Designing a nanobody against a Flavobacteriaceae dehydratase

A surface that mixes aliphatic and aromatic side chains with amides, charges and exposed backbone poses a chemical problem: a binder must cover the greasy parts without leaving buried polar groups short of partners. Here that surface belongs to 3-hydroxyacyl-[acyl-carrier-protein] dehydratase from Flavobacteriaceae, an enzyme of fatty acid synthesis.

The target sequence is: MLTDFYQTERYQLHEGVLNATVKLNPQHDIFKGHFPNNPVMPGVCMLQIFKELSEQGLNKKLFIKECSNVKFMALINPETHSVLDIVIGISETEEGFKIKASATFDTITALKVSALLREQL

The starting nanobody is: QWQLVESGGGLVQAGGSLRLSCTASGFTFRDSYVGWYRQTAGNEREWVAFILPEGATIYADSVKGRFTISRDNAKNTVYLQMNSLKPEDTAVYYCAAISLRDLGKGHWGQGTPVTVSS

Predicted complex (target, then binder):
């Protein structure tokens, strides 16, 4: 869990589609190291946010079993664009929960991910 | 006191292979996102590959199919097998860990240079 990294300001899960708004903490220690004087959201932290939001909506503990279509299309600077709109399409299958997730700031899509999440026992 | 130590860099001809290693001391990789960045002269660090705590792997498009990341938790070590190397792979390669247990704190190595000659 990414403690103090972001806060969820809006959250709705309806018919397998999760819509959320999150606000990043630009003062978080991760941004001091990634990168000094040029803070950039790490892609793996975005994956963690997608997983945590899905866990909240499904009321389950999950892990990322596979990532299949990871596209980084724009850098997120948390000092200039700290508010992200997130959409996650969630489908339950025999193998677990397949997600298609995106993060957008303003009208710019920064990241798209397809992943398979499984329940942790 | 935590530490990440990279090794395995060097000079290699195009088409060749290298295996990079990164060993942690003072903390463990078990609950971390662990991976590799690289930096070419005059540019910012770019993401190369990551392995997630439960074993899923992610690769940048420029290295997919040529590079393989793996982890040995017993040795607290992550590896990057680099095959079919190209001159554009020339960079300093940095090991990085982002720990979920340590409140998302990041850890960085000193880097290991890789030069691919044509």
């Amino acid at each position: 869990m990414l403690t103090d990294f972001y806060q969820t300001e809006r959250y709705q899960l309806h018919e397998g589609v999760l819509n959320a708004t999150v606000k990043l903490n630009p003062q978080h220690d991760i941004f001091k190291g990634h990168f000094p004087n040029n803070p950039v959201m790490p892609g793996v932290c975005m994956l963690q946010i997608f997983k945590e939001l899905s866990e909240q909506g499904l009321n389950k503990k999950l892990f990322i079993k596979e990532c299949s279509n990871v596209k980084f299309m724009a850098l997120i600077n948390p000092e200039t664009h700290s508010v992200l709109d997130i959409v996650i399409g969630i489908s339950e299958t025999e193998e677990g929960f397949k997600i298609k997730a995106s993060a957008t700031f303003d009208t710019i899509t920064a990241l798209k991910v397809s992943a398979l999440l499984r329940e942790q026992l | 006191q935590w530490q990440l130590v990279e090794s395995g860099g060097g000079l290699v001809q195009a088409g060749g292979s290298l295996r990079l290693s990164c060993t942690a001391s003072g903390f463990t990789f078990r609950d971390s996102y662990v991976g590799w960045y690289r930096q070419t002269a005059g540019n910012e660090r770019e993401w190369v590959a990551f392995i997630l705590p439960e074993g899923a792997t992610i690769y940048a498009d420029s290295v997919k199919g040529r590079f393989t990341i793996s982890r040995d938790n017993a040795k607290n070590t992550v590896y990057l097998q680099m095959n079919s190397l190209k001159p554009e792979d020339t960079a300093v390669y940095y090991c990085a860990a982002i720990s979920l247990r340590d409140l998302g704190k990041g850890h960085w190595g000193q880097g290991t240079p890789v030069t691919v000659s044509s």

All structures and outcomes here are computed, not measured in an experiment. Numbering runs sequentially along each chain, without an antibody scheme. Every edit is made to the binder, on the running best, and is judged against it.

Design 1 makes A56V in the CDR2 loop and gives a large predicted loss. Alanine only grazes target I64, K65 and E66. Valine settles against E66, but binder L100 and W108 lose contacts elsewhere, suggesting that a branched side chain beside this strand shifts the whole nanobody.

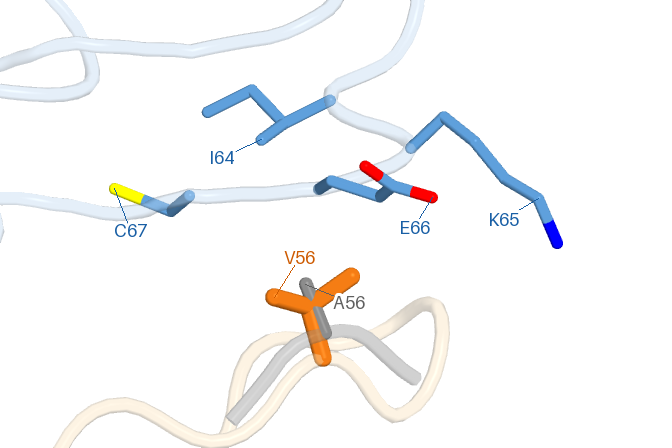
A56V is shown beside target I64 to C67, with the old side chain gray, the new one orange and target residues blue. These views use one predicted model apiece and draw its polar contacts as dashes; the text counts only contacts that most of the models share.

Design 2, E54Y in CDR2, is predicted to bind better and becomes the running best. Both side chains touch target F63 and hydrogen-bond to target Q120. A ring may suit the neighboring phenylalanine, but the unchanged contacts do not explain the gain.

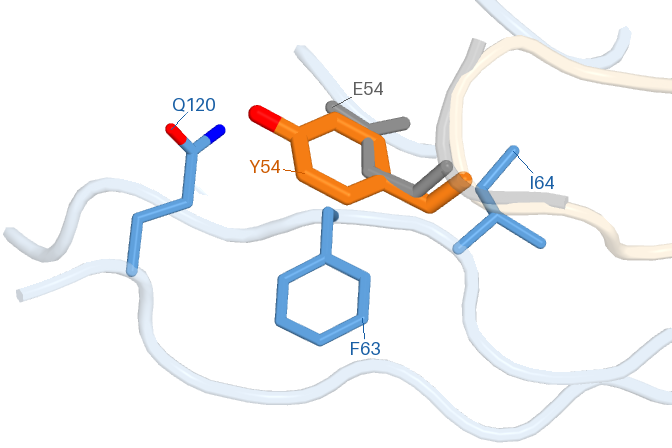
E54Y is shown with target F63, I64 and Q120.

Design 3, Y33D/Y54L, brings a large predicted loss, with no reliable placement of the binder. Y33 in CDR1 had rested on target V44 and Q48, and the two tyrosines had hydrogen-bonded to target Q48 and Q120. Removing either ring could be responsible.

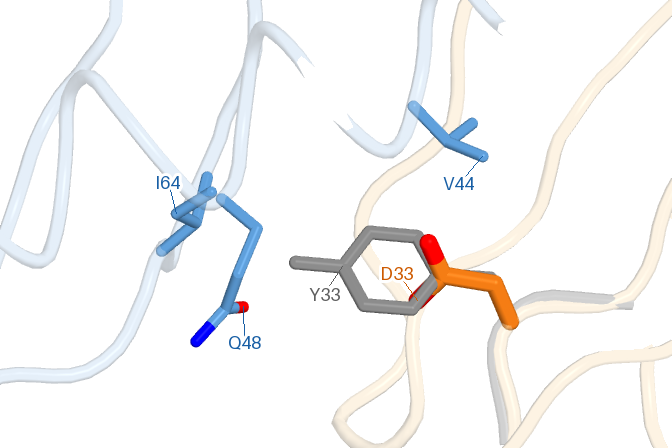
Y33D is laid onto the earlier pose near target V44, Q48 and I64.

Design 4, L52W/I98W, is predicted to bind far worse, and its pose is uncertain. Binder L52 had touched target I64, while I98 in CDR3 met target P42 and C45. One or both sites may lack room for tryptophan.

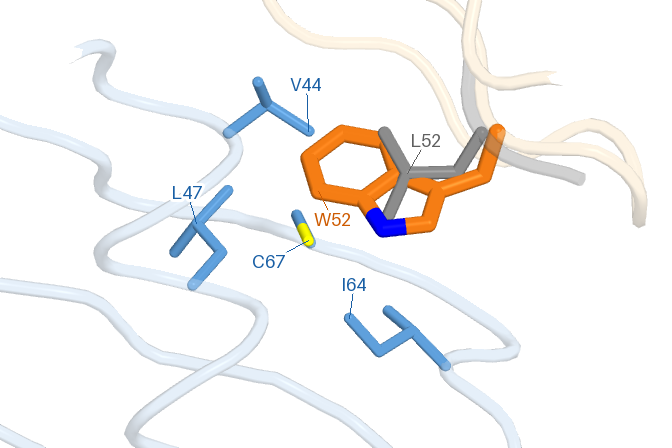
L52W appears with target V44, L47, I64 and C67.

Design 5 combines F50D/K105Y for a predicted gain, and both edits carry forward. In CDR3, lysine had only brushed target D29, whereas tyrosine lies against target G33, H34 and P42. In CDR2, aspartate keeps the contact with target V44. Binder L52 gains target L47, while I98, L100 and W108 each shed a contact. A flat ring covering the target loop plausibly helps, though neither edit is tested alone.

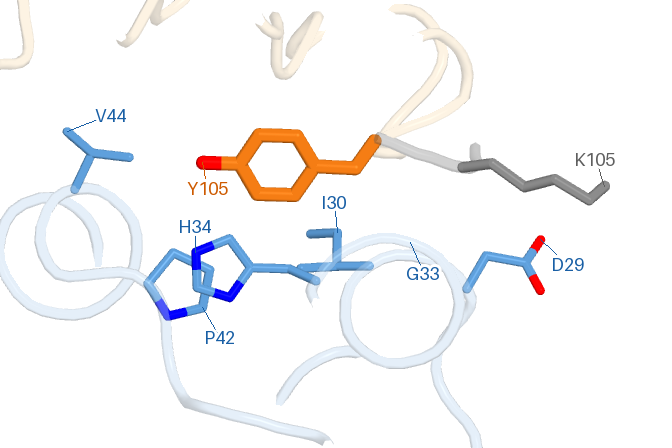
K105Y is drawn with target D29, I30, G33, H34, P42 and V44.

Design 6, Y33F/L103G, leaves predicted binding about the same and is not kept. Phenylalanine still touches target V44 and Q48 but lacks the hydroxyl that bonded to Q48. Glycine in CDR3 gives up target L2 and T3, while binder L100 regains target Q48, so the effects may offset one another.

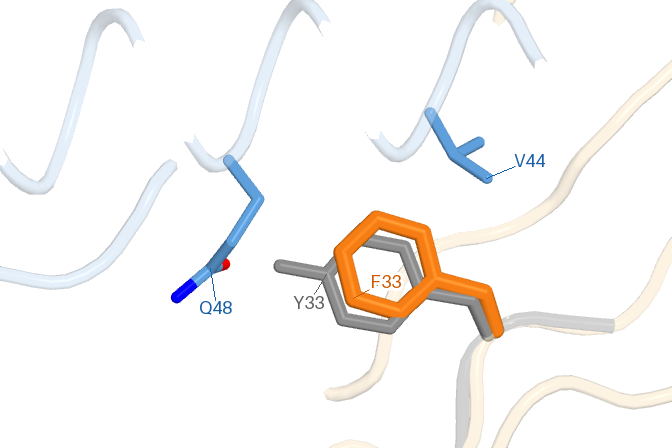
Y33F is shown beside target V44 and Q48.

Design 7 makes Y54W/Y105H, a large predicted loss that leaves no dependable pose. Tryptophan enlarges the ring beside target F63, and histidine offers target G33, H34 and P42 a smaller, more polar one. Either might disturb the fit.

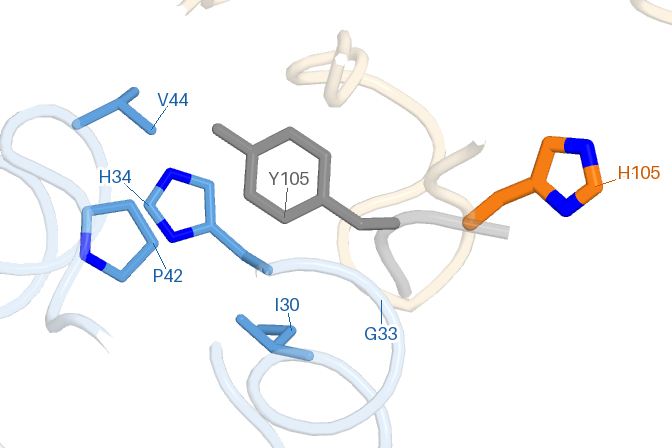
Y105H appears with target I30, G33, H34, P42 and V44.

Design 8, I98L/L103G, is predicted to bind better and becomes the running best. Moving the side-chain branch at 98 trades target P42 for I30, and glycine again releases target L2 and T3. Binder I58 gains target F72, and L100 meets target Q48, to which Y33 now only hydrogen-bonds. Since L103G brings no gain in design 6, leucine's shape is a tempting explanation, but Y33F could have masked a benefit there.

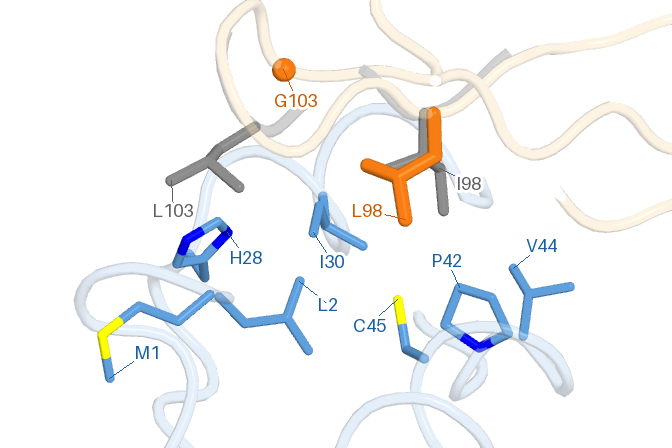
I98L/L103G is shown with target residues including L2, I30, P42 and C45.

With Y54W/I58N, design 9 suffers a large predicted loss and cannot be placed reliably. I58 in CDR2 had covered target L47, C67, V70 and F72. A polar amide probably suits that hydrophobic patch poorly, although tryptophan at 54 may also contribute.

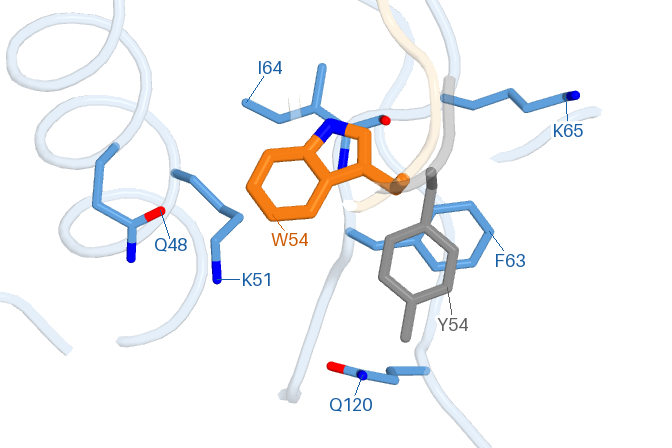
Y54W is laid onto the earlier pose near target F63, I64 and Q120.

Design 10, L100N/Y105N in CDR3, is predicted to bind far worse. N100 exchanges leucine's contacts with target L2 and Q48 for a hydrogen bond to the target M1 backbone. N105 leaves target I30, G33, H34 and P42 and merely skims D29. Binder Y54 also loses its bond to target Q120. The new hydrogen bond apparently cannot repay so much lost contact.

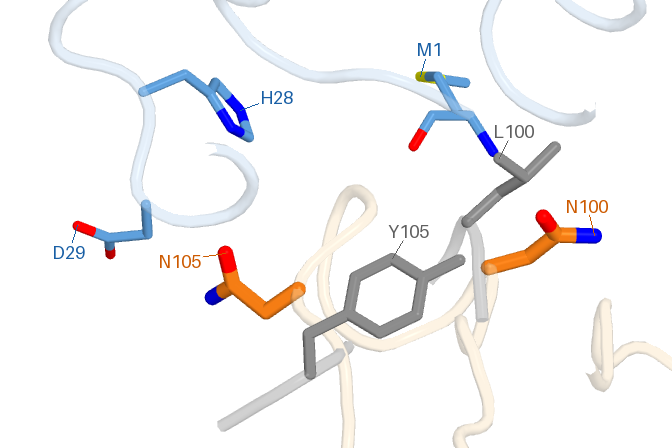
L100N/Y105N is shown near target M1, H28 and D29, with the old binder laid onto the new pose.

Design 11, Y33T/Y54W, gives a large predicted loss and no trustworthy pose. Threonine is probably too short to replace tyrosine against target V44 and Q48, but its effect cannot be separated from tryptophan's.

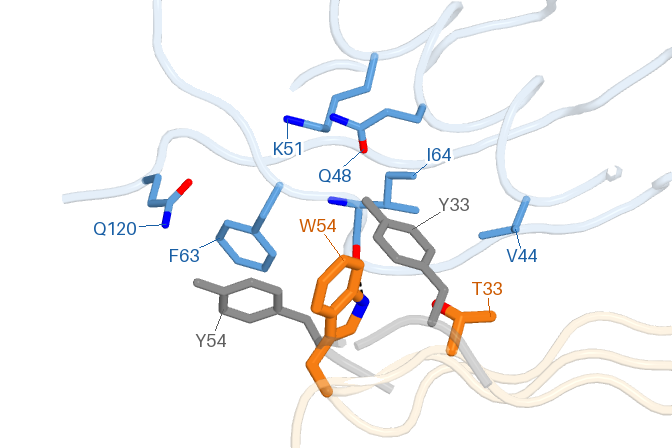
Y33T/Y54W appears with target residues including V44, Q48, F63 and Q120.

Design 12 makes L100I alone and is predicted to bind worse. Isoleucine keeps target L2 and Q48 and adds M1, yet binder I58 loses target F72 and Y105 loses target G33. Branching nearer the backbone may reposition the loop at the expense of other contacts.

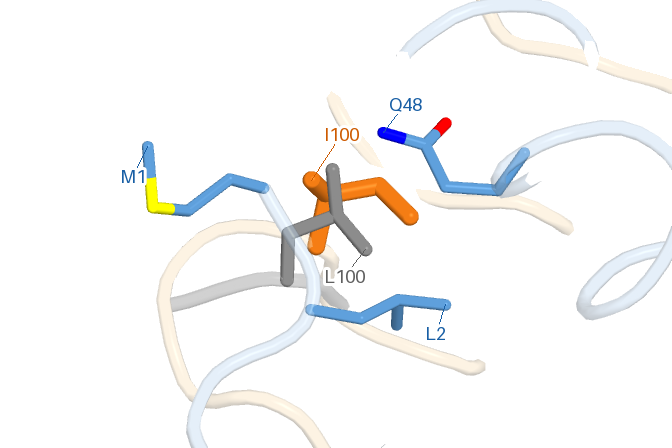
L100I is drawn with target M1, L2 and Q48.

Design 13, Y105M, yields a predicted loss. Methionine scarcely reaches target D29 and forfeits tyrosine's contacts with target I30, G33, H34 and P42. This single edit suggests that hydrophobicity is not enough here, and that tyrosine's broad, rigid ring matters.

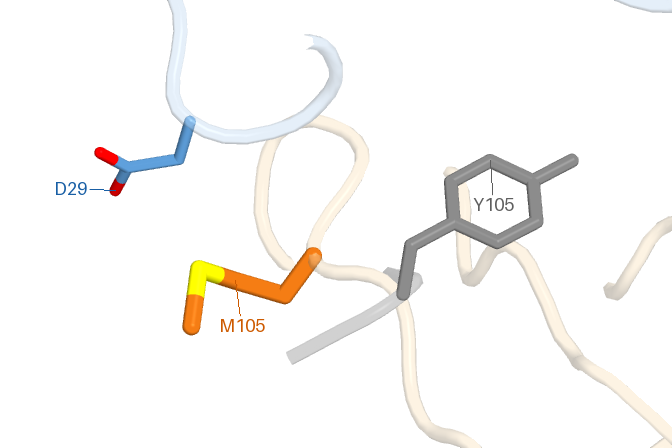
Y105M is shown near target D29, with the old binder laid onto the new pose.

Design 14, Y54W/A56Y, is predicted to bind far worse. W54 touches target F63 and I64 but drops the Q120 hydrogen bond. Y56 keeps target E66 and adds C67, bonding to its backbone, while binder I58 loses target L47, C67 and F72. The added bulk may lift I58 off its patch.

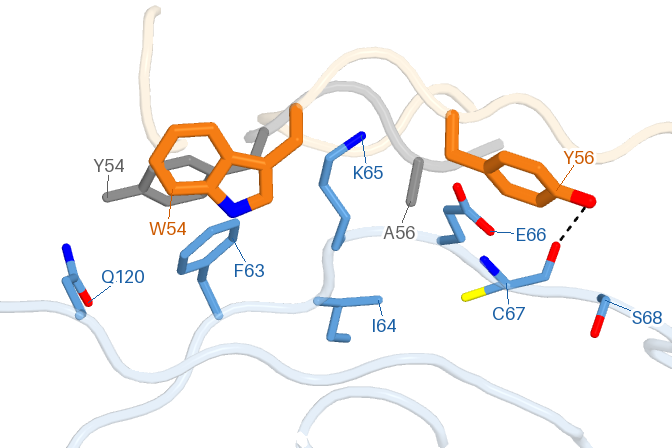
Y54W/A56Y appears with target F63 to S68 and Q120.

Design 15 pairs Y54E/A56I, for a predicted loss. Glutamate only grazes target F63 and I64 and makes no bond to Q120. Isoleucine spreads across target K65, E66 and C67, but binder L52 loses target I64 and I58 loses C67. A larger residue at 56 again seems to displace its neighbors.

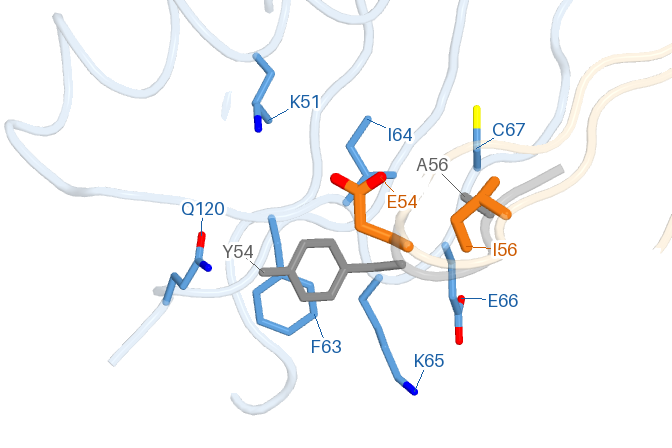
Y54E/A56I is shown with target K51, F63 to C67 and Q120.

Design 16, A56H/I58W, produces a large predicted loss. Histidine adds a hydrogen bond to the target C67 backbone. Tryptophan keeps target L47, V70 and F72 and trades C67 for G43 and V44. These contacts do not explain the loss, though crowding is possible.

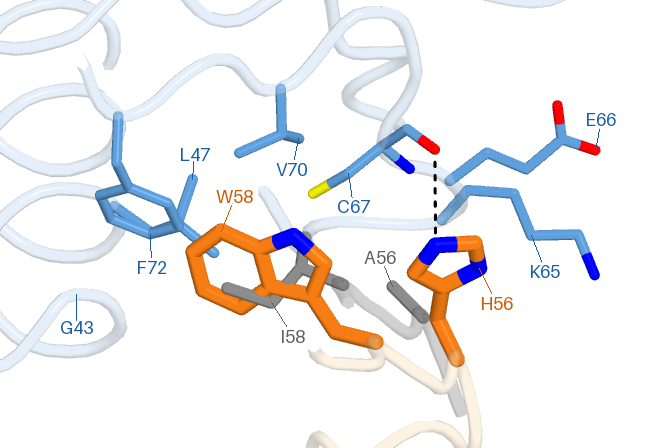
A56H/I58W is drawn with target G43, L47, K65 to C67, V70 and F72.

Design 17, A56G/G104L, is predicted to bind far worse. Without its methyl group, position 56 leaves target E66 and just brushes K65. L104 in CDR3 finds no lasting partner, and binder Y105 loses target G33. Adding or removing glycine changes backbone freedom, so either loop may be affected.

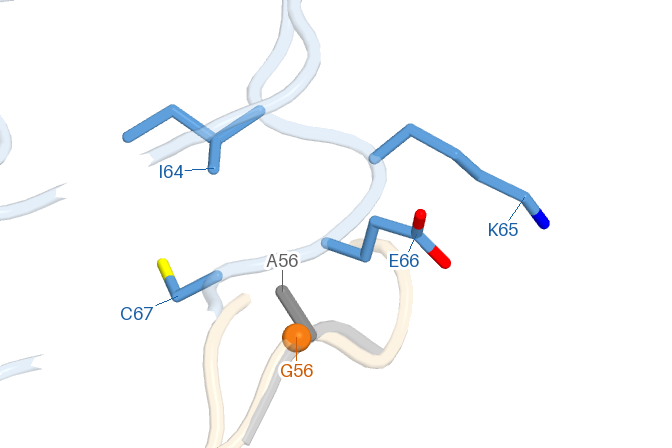
A56G appears beside target I64 to C67.

Design 18, V34M/Y54E, shows essentially no predicted change, so the running best stands. Position 34 in CDR1 has no stable target contact before or after. Glutamate retains target F63 but loses the Q120 hydrogen bond. Unless M34 compensates, tyrosine's advantage in design 2 seems to depend on the surrounding sequence, and A56I is the likelier cause of the loss in design 15.

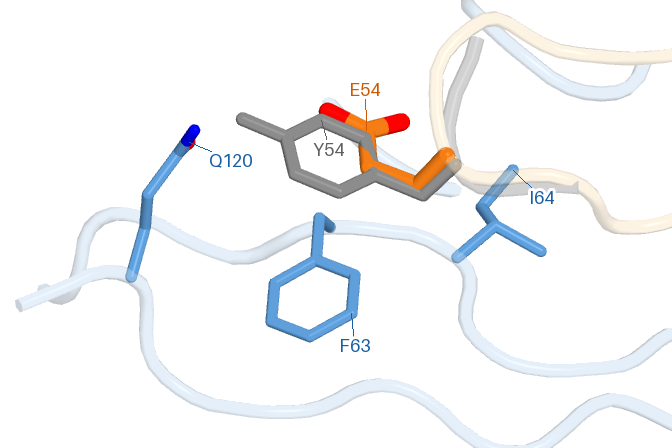
Y54E is shown with target F63, I64 and Q120.

Design 19, Y54L/A56H, is predicted to bind worse. Leucine holds target F63 but cannot bond to Q120. Histidine again bonds to the target C67 backbone, while binder L52 and I58 both lose target L47 and I58 also loses C67. That bond may come at the cost of nearby hydrophobic packing.

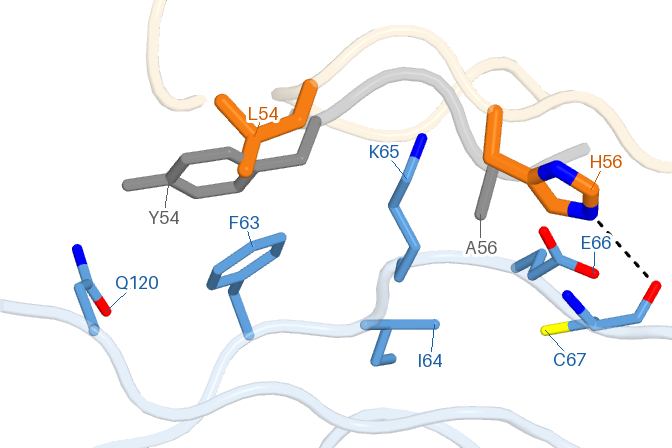
Y54L/A56H is drawn with target F63 to C67 and Q120.

The overall best is design 8, carrying F50D/E54Y/I98L/L103G/K105Y. It has a confidently modelled interface and is predicted to bind far better than the start.

Its sequence is: QWQLVESGGGLVQAGGSLRLSCTASGFTFRDSYVGWYRQTAGNEREWVADILPYGATIYADSVKGRFTISRDNAKNTVYLQMNSLKPEDTAVYYCAALSLRDGGYGHWGQGTPVTVSS

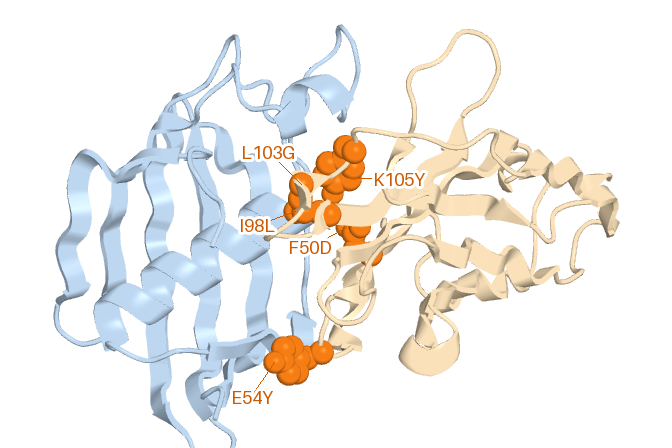
The final complex shows the target in pale blue and the binder in pale orange, with side chains that differ from the start as orange spheres.

The predictions favor a binder that covers this target with closely fitted side chains. In CDR3 they favor tyrosine at 105 against target I30, G33, H34 and P42, and leucine over isoleucine at 100 beside target L2 and Q48. Binder L98, G103 and D50 belong to improved designs, but their separate contributions are unknown. In CDR2, aliphatic L52 and I58 together cover target L47, I64, C67, V70 and F72. Tyrosine suits binder position 54 beside target F63, with glutamate apparently tolerated, and position 33 appears to need an aromatic ring against target V44.

The framework also carries the modelled interface, though it is never edited. Binder Y37, E44, R45 and W108 engage the target loop from G33 to N38, W47 meets target F72, and K64 bonds to the target V70 backbone.

The predictions favor keeping alanine at binder position 56, since every design that replaces it loses, although only valine is tested alone. On the weaker evidence of paired edits, they disfavor tryptophan at 52, 54, 58 and 98, and small polar residues at 33, 58, 100 and 105. Throughout, an added contact or hydrogen bond is no guarantee of a predicted gain, so each edit is best judged by what happens across the whole interface.